Fitting a minibinder to a sulfurtransferase

A methionine sits at the heart of this site on the target, a sulfurtransferase, with two arginines to one side and a pair of prolines to the other. An 85-residue minibinder lies across it. Every structure and outcome here is computed, so the effects on binding are informed guesses rather than measurements.

Target sequence: MSKSITIEGREIPLDKEGYLRNLDDWSPAVAEYMATSEDIDLTEAHWEVLRLLQDFYRQFELSPAMRPLVKYVGQQLGADKGRSIYLMQLFPPSPARVASKIAGLPKPTNCL

Starting binder: SEAELRMIEKAVEAGIAEPESVFVAAYDVIKHGTDREAEMMYGILDKLRKYLEADGSDEALDDADVAKYVMMKVQEELARRAANQ

Computed backbone of the complex, before any changes:
């Protein structure tokens, strides 16, 4: 039941679905590990969305479901990026869940 | 499995399928499914797309674009398999 990974010499506990048990353990190296586990190569486009998710969590203390995430991305990055297809291309197959995991945030509770 | 896909198809036809659940199933079929299952999934996605386009709300049209994108991914996988035979 106890799962952990070693990142930069630190043991980091994960839950059975691979989410961080302690959100303060997050680092860019953790994000790269999580992305690789999802078969995703992180680009600048991915990082800007991940930072927005972390900003969302800092403001609201929850991981957004898909609809709020799409809206927030559109508000912050522009209407051309505030589309479900944009997020699906970056974080398939479940963008809100996948992006939250990589950003070191809790699993969204109200997934669409 | 084909049985699971038939259940998803019925839900799409009844208008009660959650689009994200259909997309997750589609990606699973791309990675693990047979050619038959991929063909079934393409048809299911097409039905979902038509339903969403008929709904016409901004949210539904947004998901219809995703359905079209995932249909393309299914076709790309089928083409990749055909080229490797």
């Amino acid at each position: 039941m106890s799962k952990s990974i070693t990142i930069e010499g630190r043991e980091i506990p994960l839950d059975k679905e691979g989410y961080l048990r302690n959100l303060d353990d997050w680092s860019p190296a953790v994000a790269e590990y999580m992305a690789t586990s999802e078969d995703i190569d992180l680009t600048e486009a991915h990082w800007e969305v991940l930072r927005l998710l972390q900003d969302f969590y800092r403001q609201f203390e929850l991981s957004p479901a898909m609809r709020p995430l799409v809206k927030y991305v559109g508000q912050q990055l522009g209407a051309d990026k505030g589309r479900s297809i944009y997020l699906m291309q970056l974080f398939p197959p479940s963008p809100a869940r996948v992006a939250s995991k990589i950003a070191g945030l809790p699993k969204p509770t109200n997934c669409l | 499995s084909e049985a699971e896909l038939r259940m998803i198809e019925k839900a799409v036809e009844a208008g009660i399928a959650e689009p994200e659940s259909v997309f997750v199933a589609a990606y699973d079929v791309i990675k693990h499914g047979t050619d038959r299952e991929a063909e079934m999934m393409y048809g299911i996605l097409d039905k979902l797309r038509k339903y969403l386009e008929a709904d016409g709300s901004d949210e539904a049209l947004d998901d219809a674009d995703v359905a079209k994108y995932v249909m393309m991914k299914v076709q790309e996988e089928l083409a990749r398999r055909a080229a490797n035979q």

Binder helix 2 rests F23 on that methionine, target M88, and V24 and Y27 on the target's P92–P93 loop. Binder helix 4 sets V66 and Y69 against the target helix carrying S84, I85, M88 and Q89, while its acidic residues meet target R67 and R83. All swaps are in the binder, and each trial starts from the baseline, the best design so far.

Trial 1. Is the D62Q, D63Y variant a predicted improvement over the baseline? Result: No, it is a big step backward. In the baseline, both helix 4 aspartates form salt bridges with target R67, and D62 also hydrogen-bonds to the side chain and backbone of target S84. The variant gives up both charges and cannot be placed confidently on the target, so its contacts are unknown.

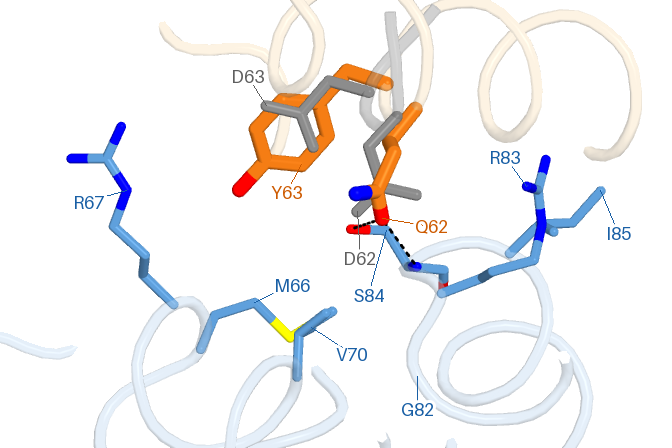
D62Q and D63Y near target R67, R83 and S84, with old side chains gray, new ones orange and target residues blue. The close-ups each come from a single predicted structure, whose polar contacts are dashed; some don't hold up in repeat predictions, and the text doesn't count them.

Trial 2. V24G with Y27N: good idea or bad idea? Result: Bad idea; predicted binding drops sharply. On helix 2, V24 lies against target P93, and Y27 against target P92 and P93. No reliable complex emerges without them. Proline rings make good partners for aromatic and greasy side chains, which these swaps remove, and glycine may also loosen the helix.

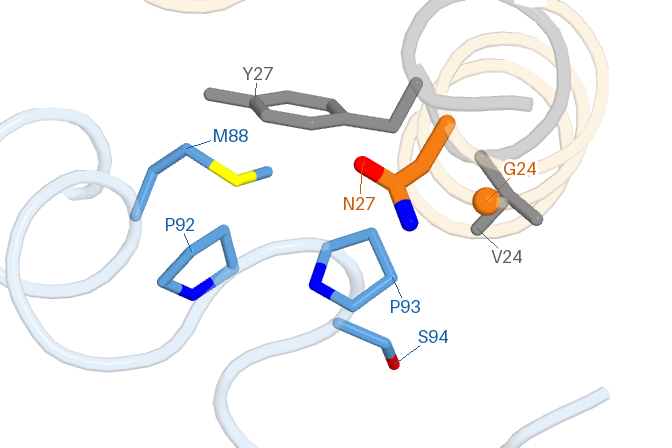
V24G and Y27N beside target P92 and P93.

Trial 3. In which direction do E20Q and D63S push predicted binding? Result: Upward, and both swaps join the baseline. On helix 2, E20 hydrogen-bonds to target S94, whereas Q20 donates a hydrogen bond to the backbone of target P93, something a charged glutamate cannot do. That may help, though the swaps are not separated. S63 gives up the bridge to target R67 and binder V24 leaves target P93, so neither contact looks essential.

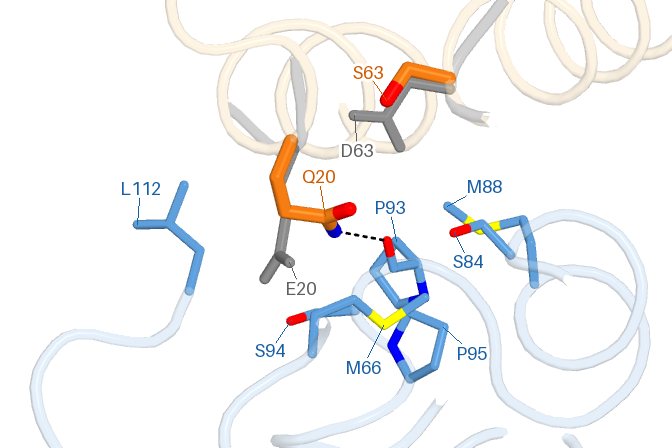
E20Q and D63S with target S84, P93 and S94.

Trial 4. If the baseline acquires Q20T and K31N, which way would binding move? Result: Downward, the prediction says. The shorter T20 loses the hydrogen bond to target P93 and only grazes target S94 and L112. K31, by now just brushing target D39, becomes an asparagine with no lasting contact. Binder V24 returns to target P93, but that evidently does not compensate.

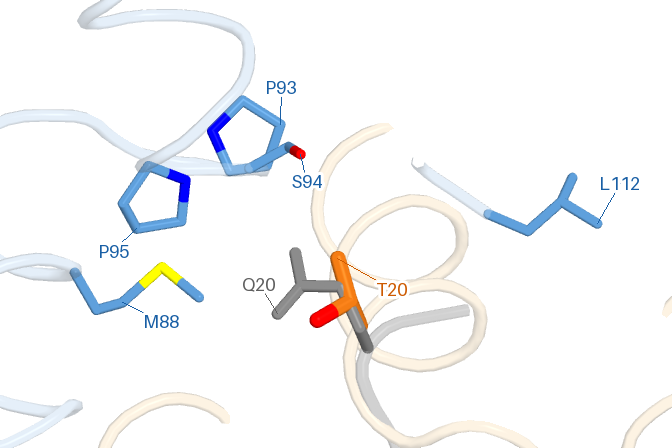
Q20T beside target P93, S94 and L112.

Trial 5. What is the predicted effect of Q20E and S21I? Result: Negative. Glutamate trades the backbone bond with target P93 for its old hydrogen bond and packing at target S94. S21 skims target L112, but the greasier I21 finds no stable partner. Binder V24 again regains target P93 without rescuing the design.

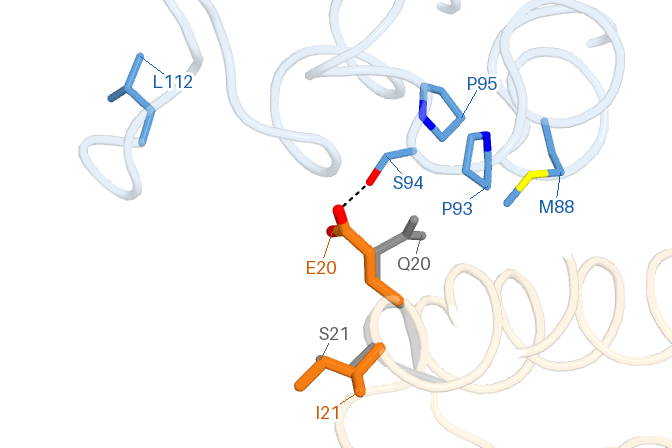
Q20E and S21I near target P93, S94 and L112.

Trial 6. Are E59S and D62R predicted to be enhancing, neutral or detrimental? Result: Strongly detrimental. The swaps remove the salt bridge from E59, on helix 4, to target R67, along with the aspartate that holds target S84. The placement becomes uncertain. A bulky positive residue near target R67 and R83 is plausibly a poor fit.

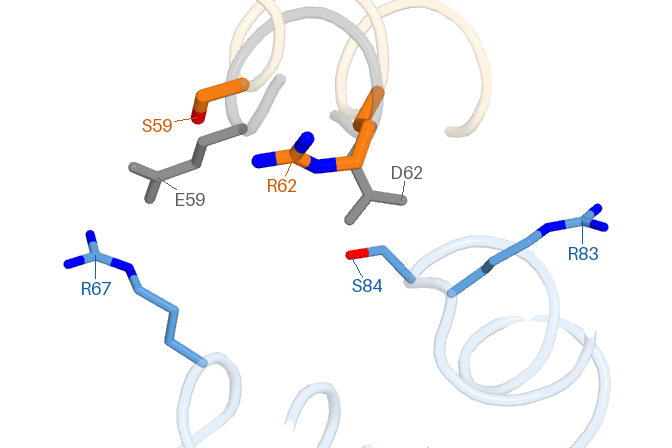
E59S and D62R among target R67, R83 and S84.

Trial 7. Does Q20E with S21V improve on the baseline? Result: No, it is a predicted step backward. E20 again bonds to target S94 instead of the P93 backbone, and V21 loses serine's light touch on target L112. The echo of trial 5 suggests that glutamine suits position 20 better than glutamate, although both trials also put a branched residue at 21.

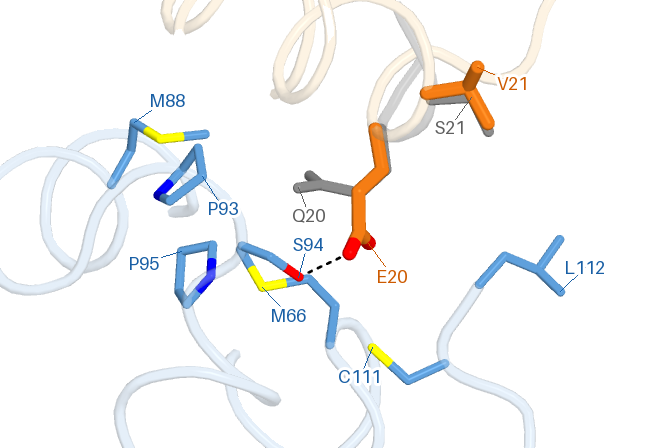
Q20E and S21V near target P93, S94 and L112.

Trial 8. Are F23Y and E59R a good idea for binding? Result: Neither good nor bad; predicted binding holds steady and the baseline stays. Y23 keeps an aromatic ring on target M88. R59 still leans on target R67, but a salt bridge becomes a meeting of like charges. Unless the swaps offset each other, position 59 is forgiving.

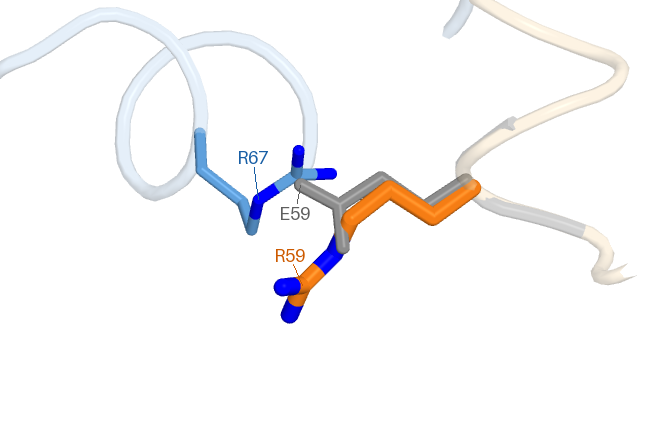
E59R next to target R67.

Trial 9. Which way do D62E and Y69M push predicted binding? Result: Steeply downward. The baseline's Y69 spreads over target I85, M88 and Q89, while D62 grips target S84. The variant has no dependable fit. Glutamate keeps the charge but may be too long for those hydrogen bonds, and methionine lacks tyrosine's broad face. Either could be responsible.

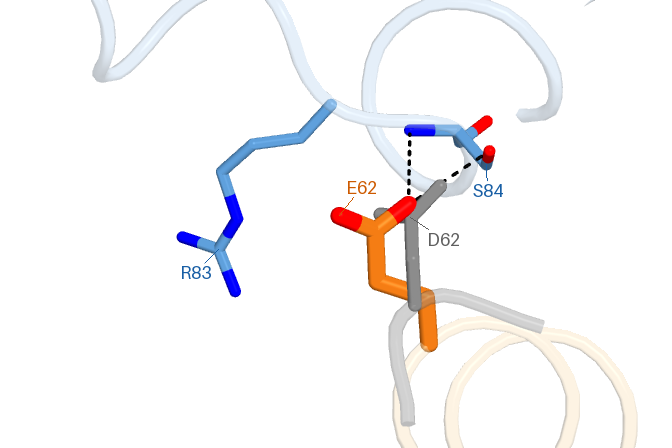
D62E beside target R83 and S84.

Trial 10. Suppose the baseline takes on D62S and V66T: where would binding go? Result: Most likely far down, as the prediction cannot settle on a complex. Binder V66 nestles against target S84, I85 and M88. Threonine has a similar shape but brings a hydroxyl to a largely greasy spot, while serine may be too short to reproduce the bonds from D62 to target S84.

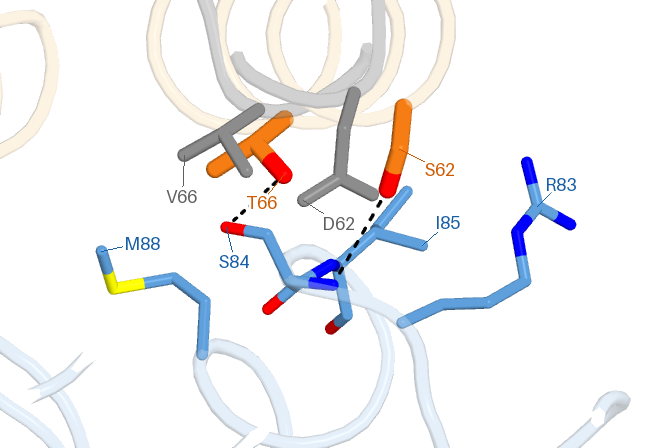
D62S and V66T against target S84, I85 and M88.

Trial 11. What is the predicted effect of E59D and D65E? Result: Positive, and both swaps are carried forward. D59 keeps the salt bridge to target R67, with less packing. Farther along helix 4, E65 keeps the bridge to target R83 and also lies against target I85. Its extra methylene is a plausible source of the gain, though the two swaps arrive together.

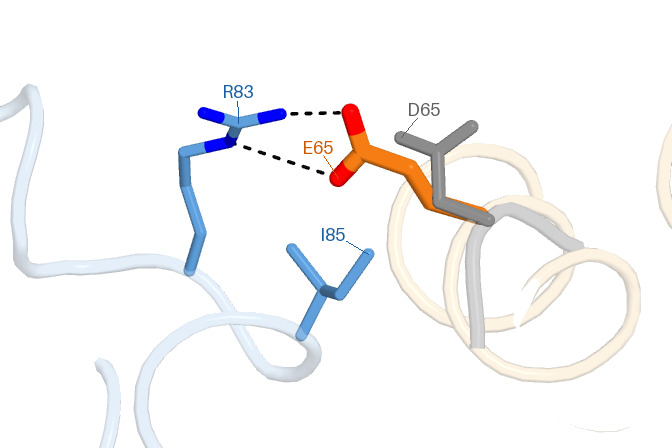
D65E with target R83 and I85.

Trial 12. How would you classify F23Y with Y27I: enhancing, neutral or detrimental? Result: Severely detrimental, by prediction. Y23 stays on target M88. The baseline's Y27 now spans target M88, P92 and P93, but I27 reaches only P93. Binder K31 loses a salt bridge to target D39, while binder D59 gains one to target K71. Since trial 8 tolerates F23Y, losing the ring at 27 is the likelier cause.

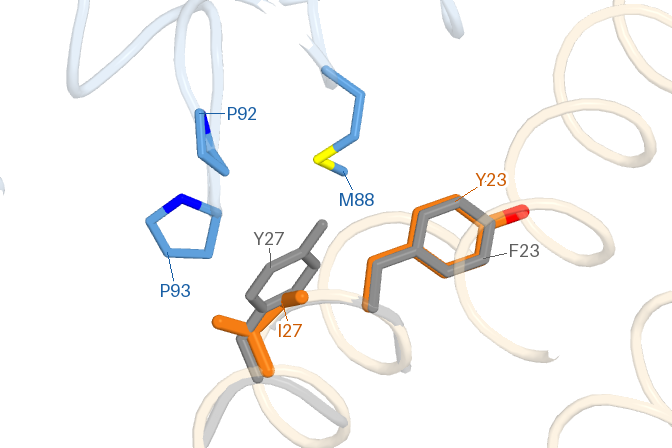
F23Y and Y27I facing target M88, P92 and P93.

Trial 13. Is the Q20E, E65D variant better than the baseline? Result: No, predicted binding slips. E20 goes back from target P93 to S94. D65 still pairs with target R83 but no longer reaches I85, and binder Y27 loses target M88. Both swaps undo parts of earlier gains, so their shares cannot be told apart.

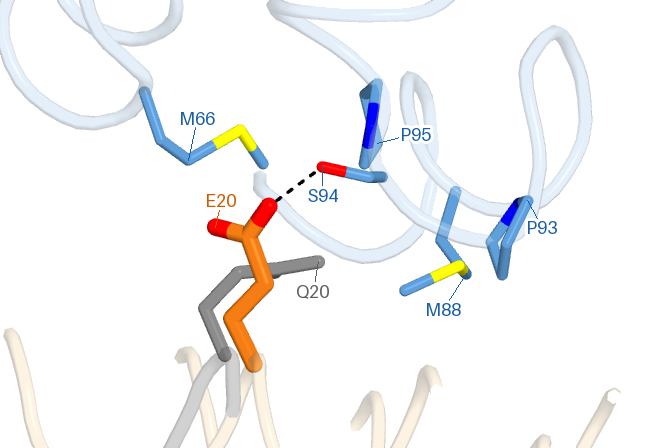
Q20E near target P93 and S94.

Trial 14. D62K plus V66A: good idea or bad? Result: Bad; computed affinity plunges, and no trustworthy arrangement is found. Lysine cannot accept hydrogen bonds from target S84 as aspartate can, and it adds positive charge near the target's arginines. Alanine probably leaves a gap where valine meets target I85 and M88.

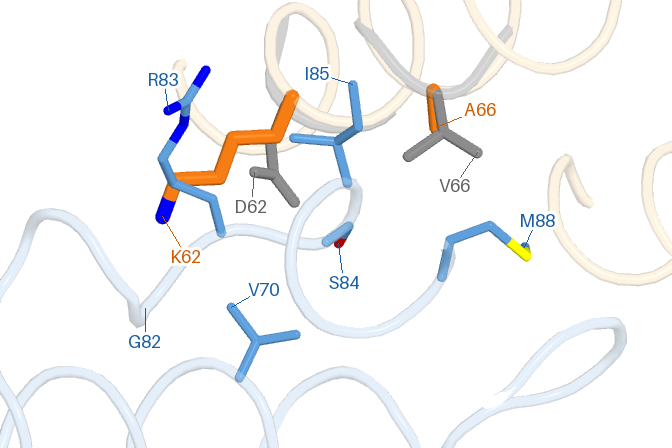
D62K and V66A, laid onto the earlier design's pose, near target S84, I85 and M88.

Trial 15. In which direction do D62Q and E65F send predicted binding? Result: A long way downward, with the binder's position left in doubt. Phenylalanine might cover target I85 but cannot replace the salt bridge from E65 to target R83. Glutamine, as in trial 1, displaces the short acid that bonds to target S84.

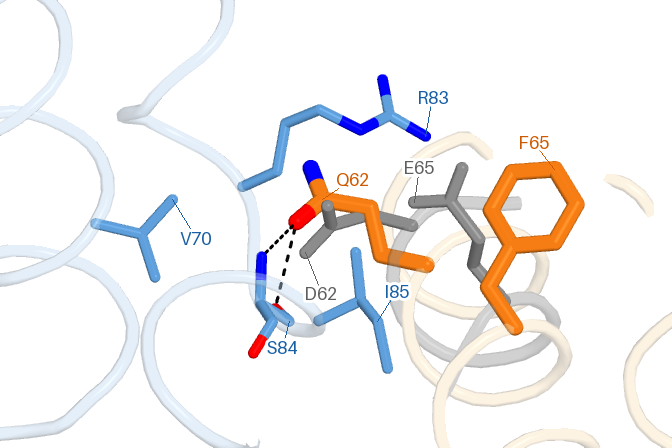
D62Q and E65F beside target R83, S84 and I85.

Trial 16. If the baseline picks up F23L and V66P, how would binding move? Result: Sharply downward, the model expects. L23 still meets target M88, and P66 still meets target S84, I85 and M88. Binder Y69 loses target M88, while binder D62 gains a bridge to target R67. These shifts hardly explain so large a fall. Proline may strain helix 4, and leucine offers no ring.

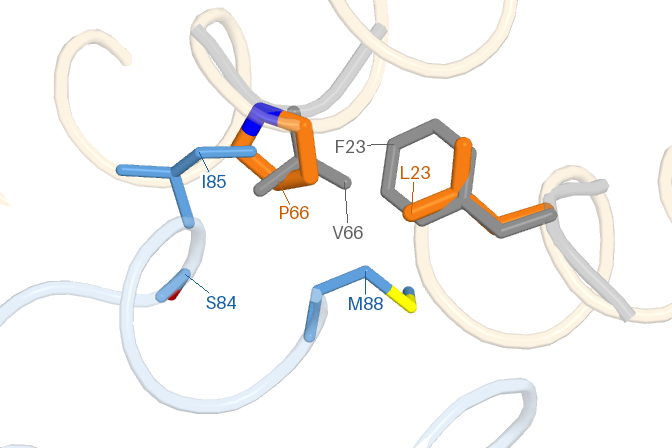
F23L and V66P against target S84, I85 and M88.

Trial 17. What verdict describes the predicted effect of F23K and D59E? Result: Negative, and heavily so. No credible complex is predicted. Earlier baselines use glutamate at 59 to pair with target R67, so suspicion falls on K23, which brings a charge where phenylalanine covers the nonpolar target M88.

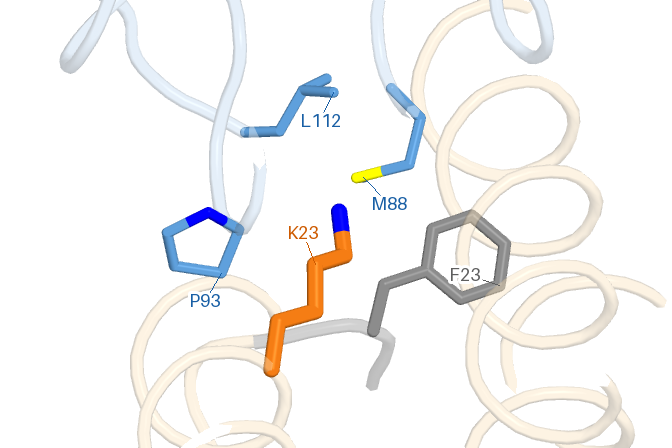
F23K near target M88 and P93.

Trial 18. Do Q20L and F23I rate as enhancing, neutral or detrimental? Result: Detrimental to predicted affinity. L20 exchanges the hydrogen bond to target P93 for greasy contact with target L112. I23 stays on target M88, perhaps less snugly than a flat ring. Binder D62 picks up a bridge to target R67, apparently not enough to make up the difference.

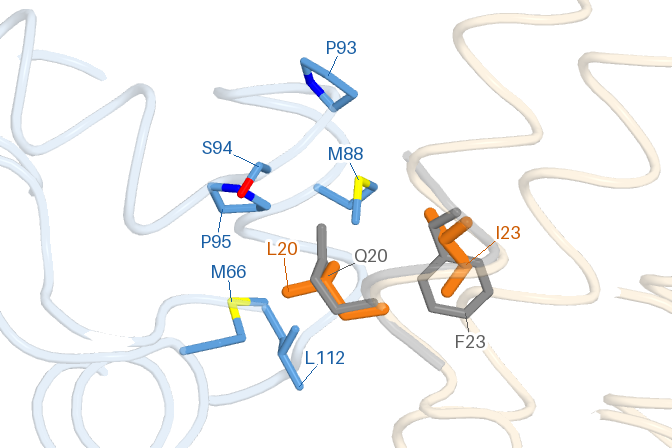
Q20L and F23I with target M88, P93 and L112.

Trial 19. Is the I16T, Q20D variant an improvement over the baseline? Result: Yes, predicted binding rises, and both swaps are kept. Position 16, in a binder loop, has no steady target contact as either residue. D20 gives up the bond to target P93 and only brushes target M66 and L112, so the swapped residues' contacts do not explain the gain. Elsewhere, binder V24 settles on target L112 and binder D62 bridges to target R67, hinting at a small repositioning.

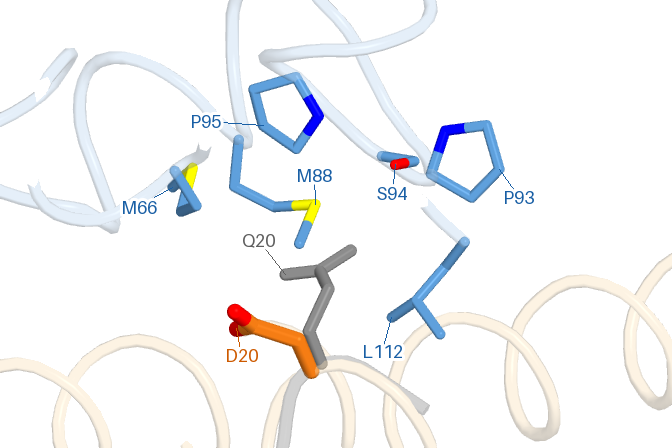
Q20D near target M66, P93 and L112.

The design from trial 19 is the best overall, carrying I16T, E20D, E59D, D63S and D65E relative to the start. It is predicted to bind far better, with a confidently modelled interface.

Final binder: SEAELRMIEKAVEAGTAEPDSVFVAAYDVIKHGTDREAEMMYGILDKLRKYLEADGSDDALDSAEVAKYVMMKVQEELARRAANQ

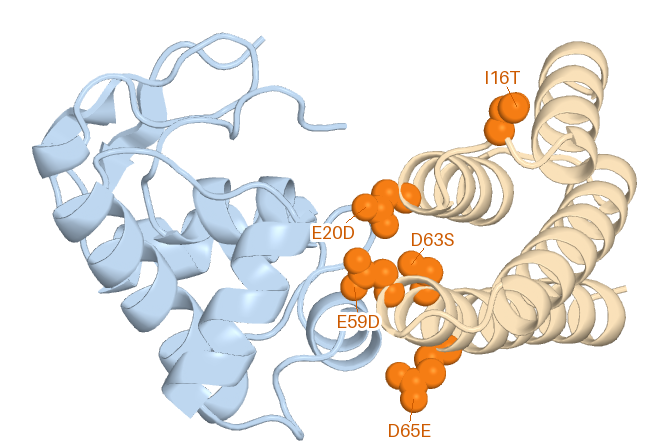
The whole final complex, with the target pale blue, the binder pale orange and side chains that differ from the start as orange spheres.

So what does this target want? The predictions favor a nonpolar cover over target M88 and its neighbors. On binder helix 2, that means an aromatic ring at 23, tyrosine at 27 to span target M88, P92 and P93, and valine at 24 against target L112. On helix 4, it means valine at 66 and tyrosine at 69 over target I85 and M88.

Beside that patch, they favor acids of particular lengths: aspartate at binder 62 for target S84 and R67, and glutamate at binder 65 for target R83 and I85. Every variant that replaces D62 is predicted to fare far worse, although each also carries a second swap. Binder positions 59 and 63 look more flexible, and the best design has aspartate at 20 for reasons its contacts leave open.

The predictions argue against lengthening or neutralizing D62, adding positive charge at binder 23 or 62, losing the rings at 27 or 69, and making 66 small, polar or proline.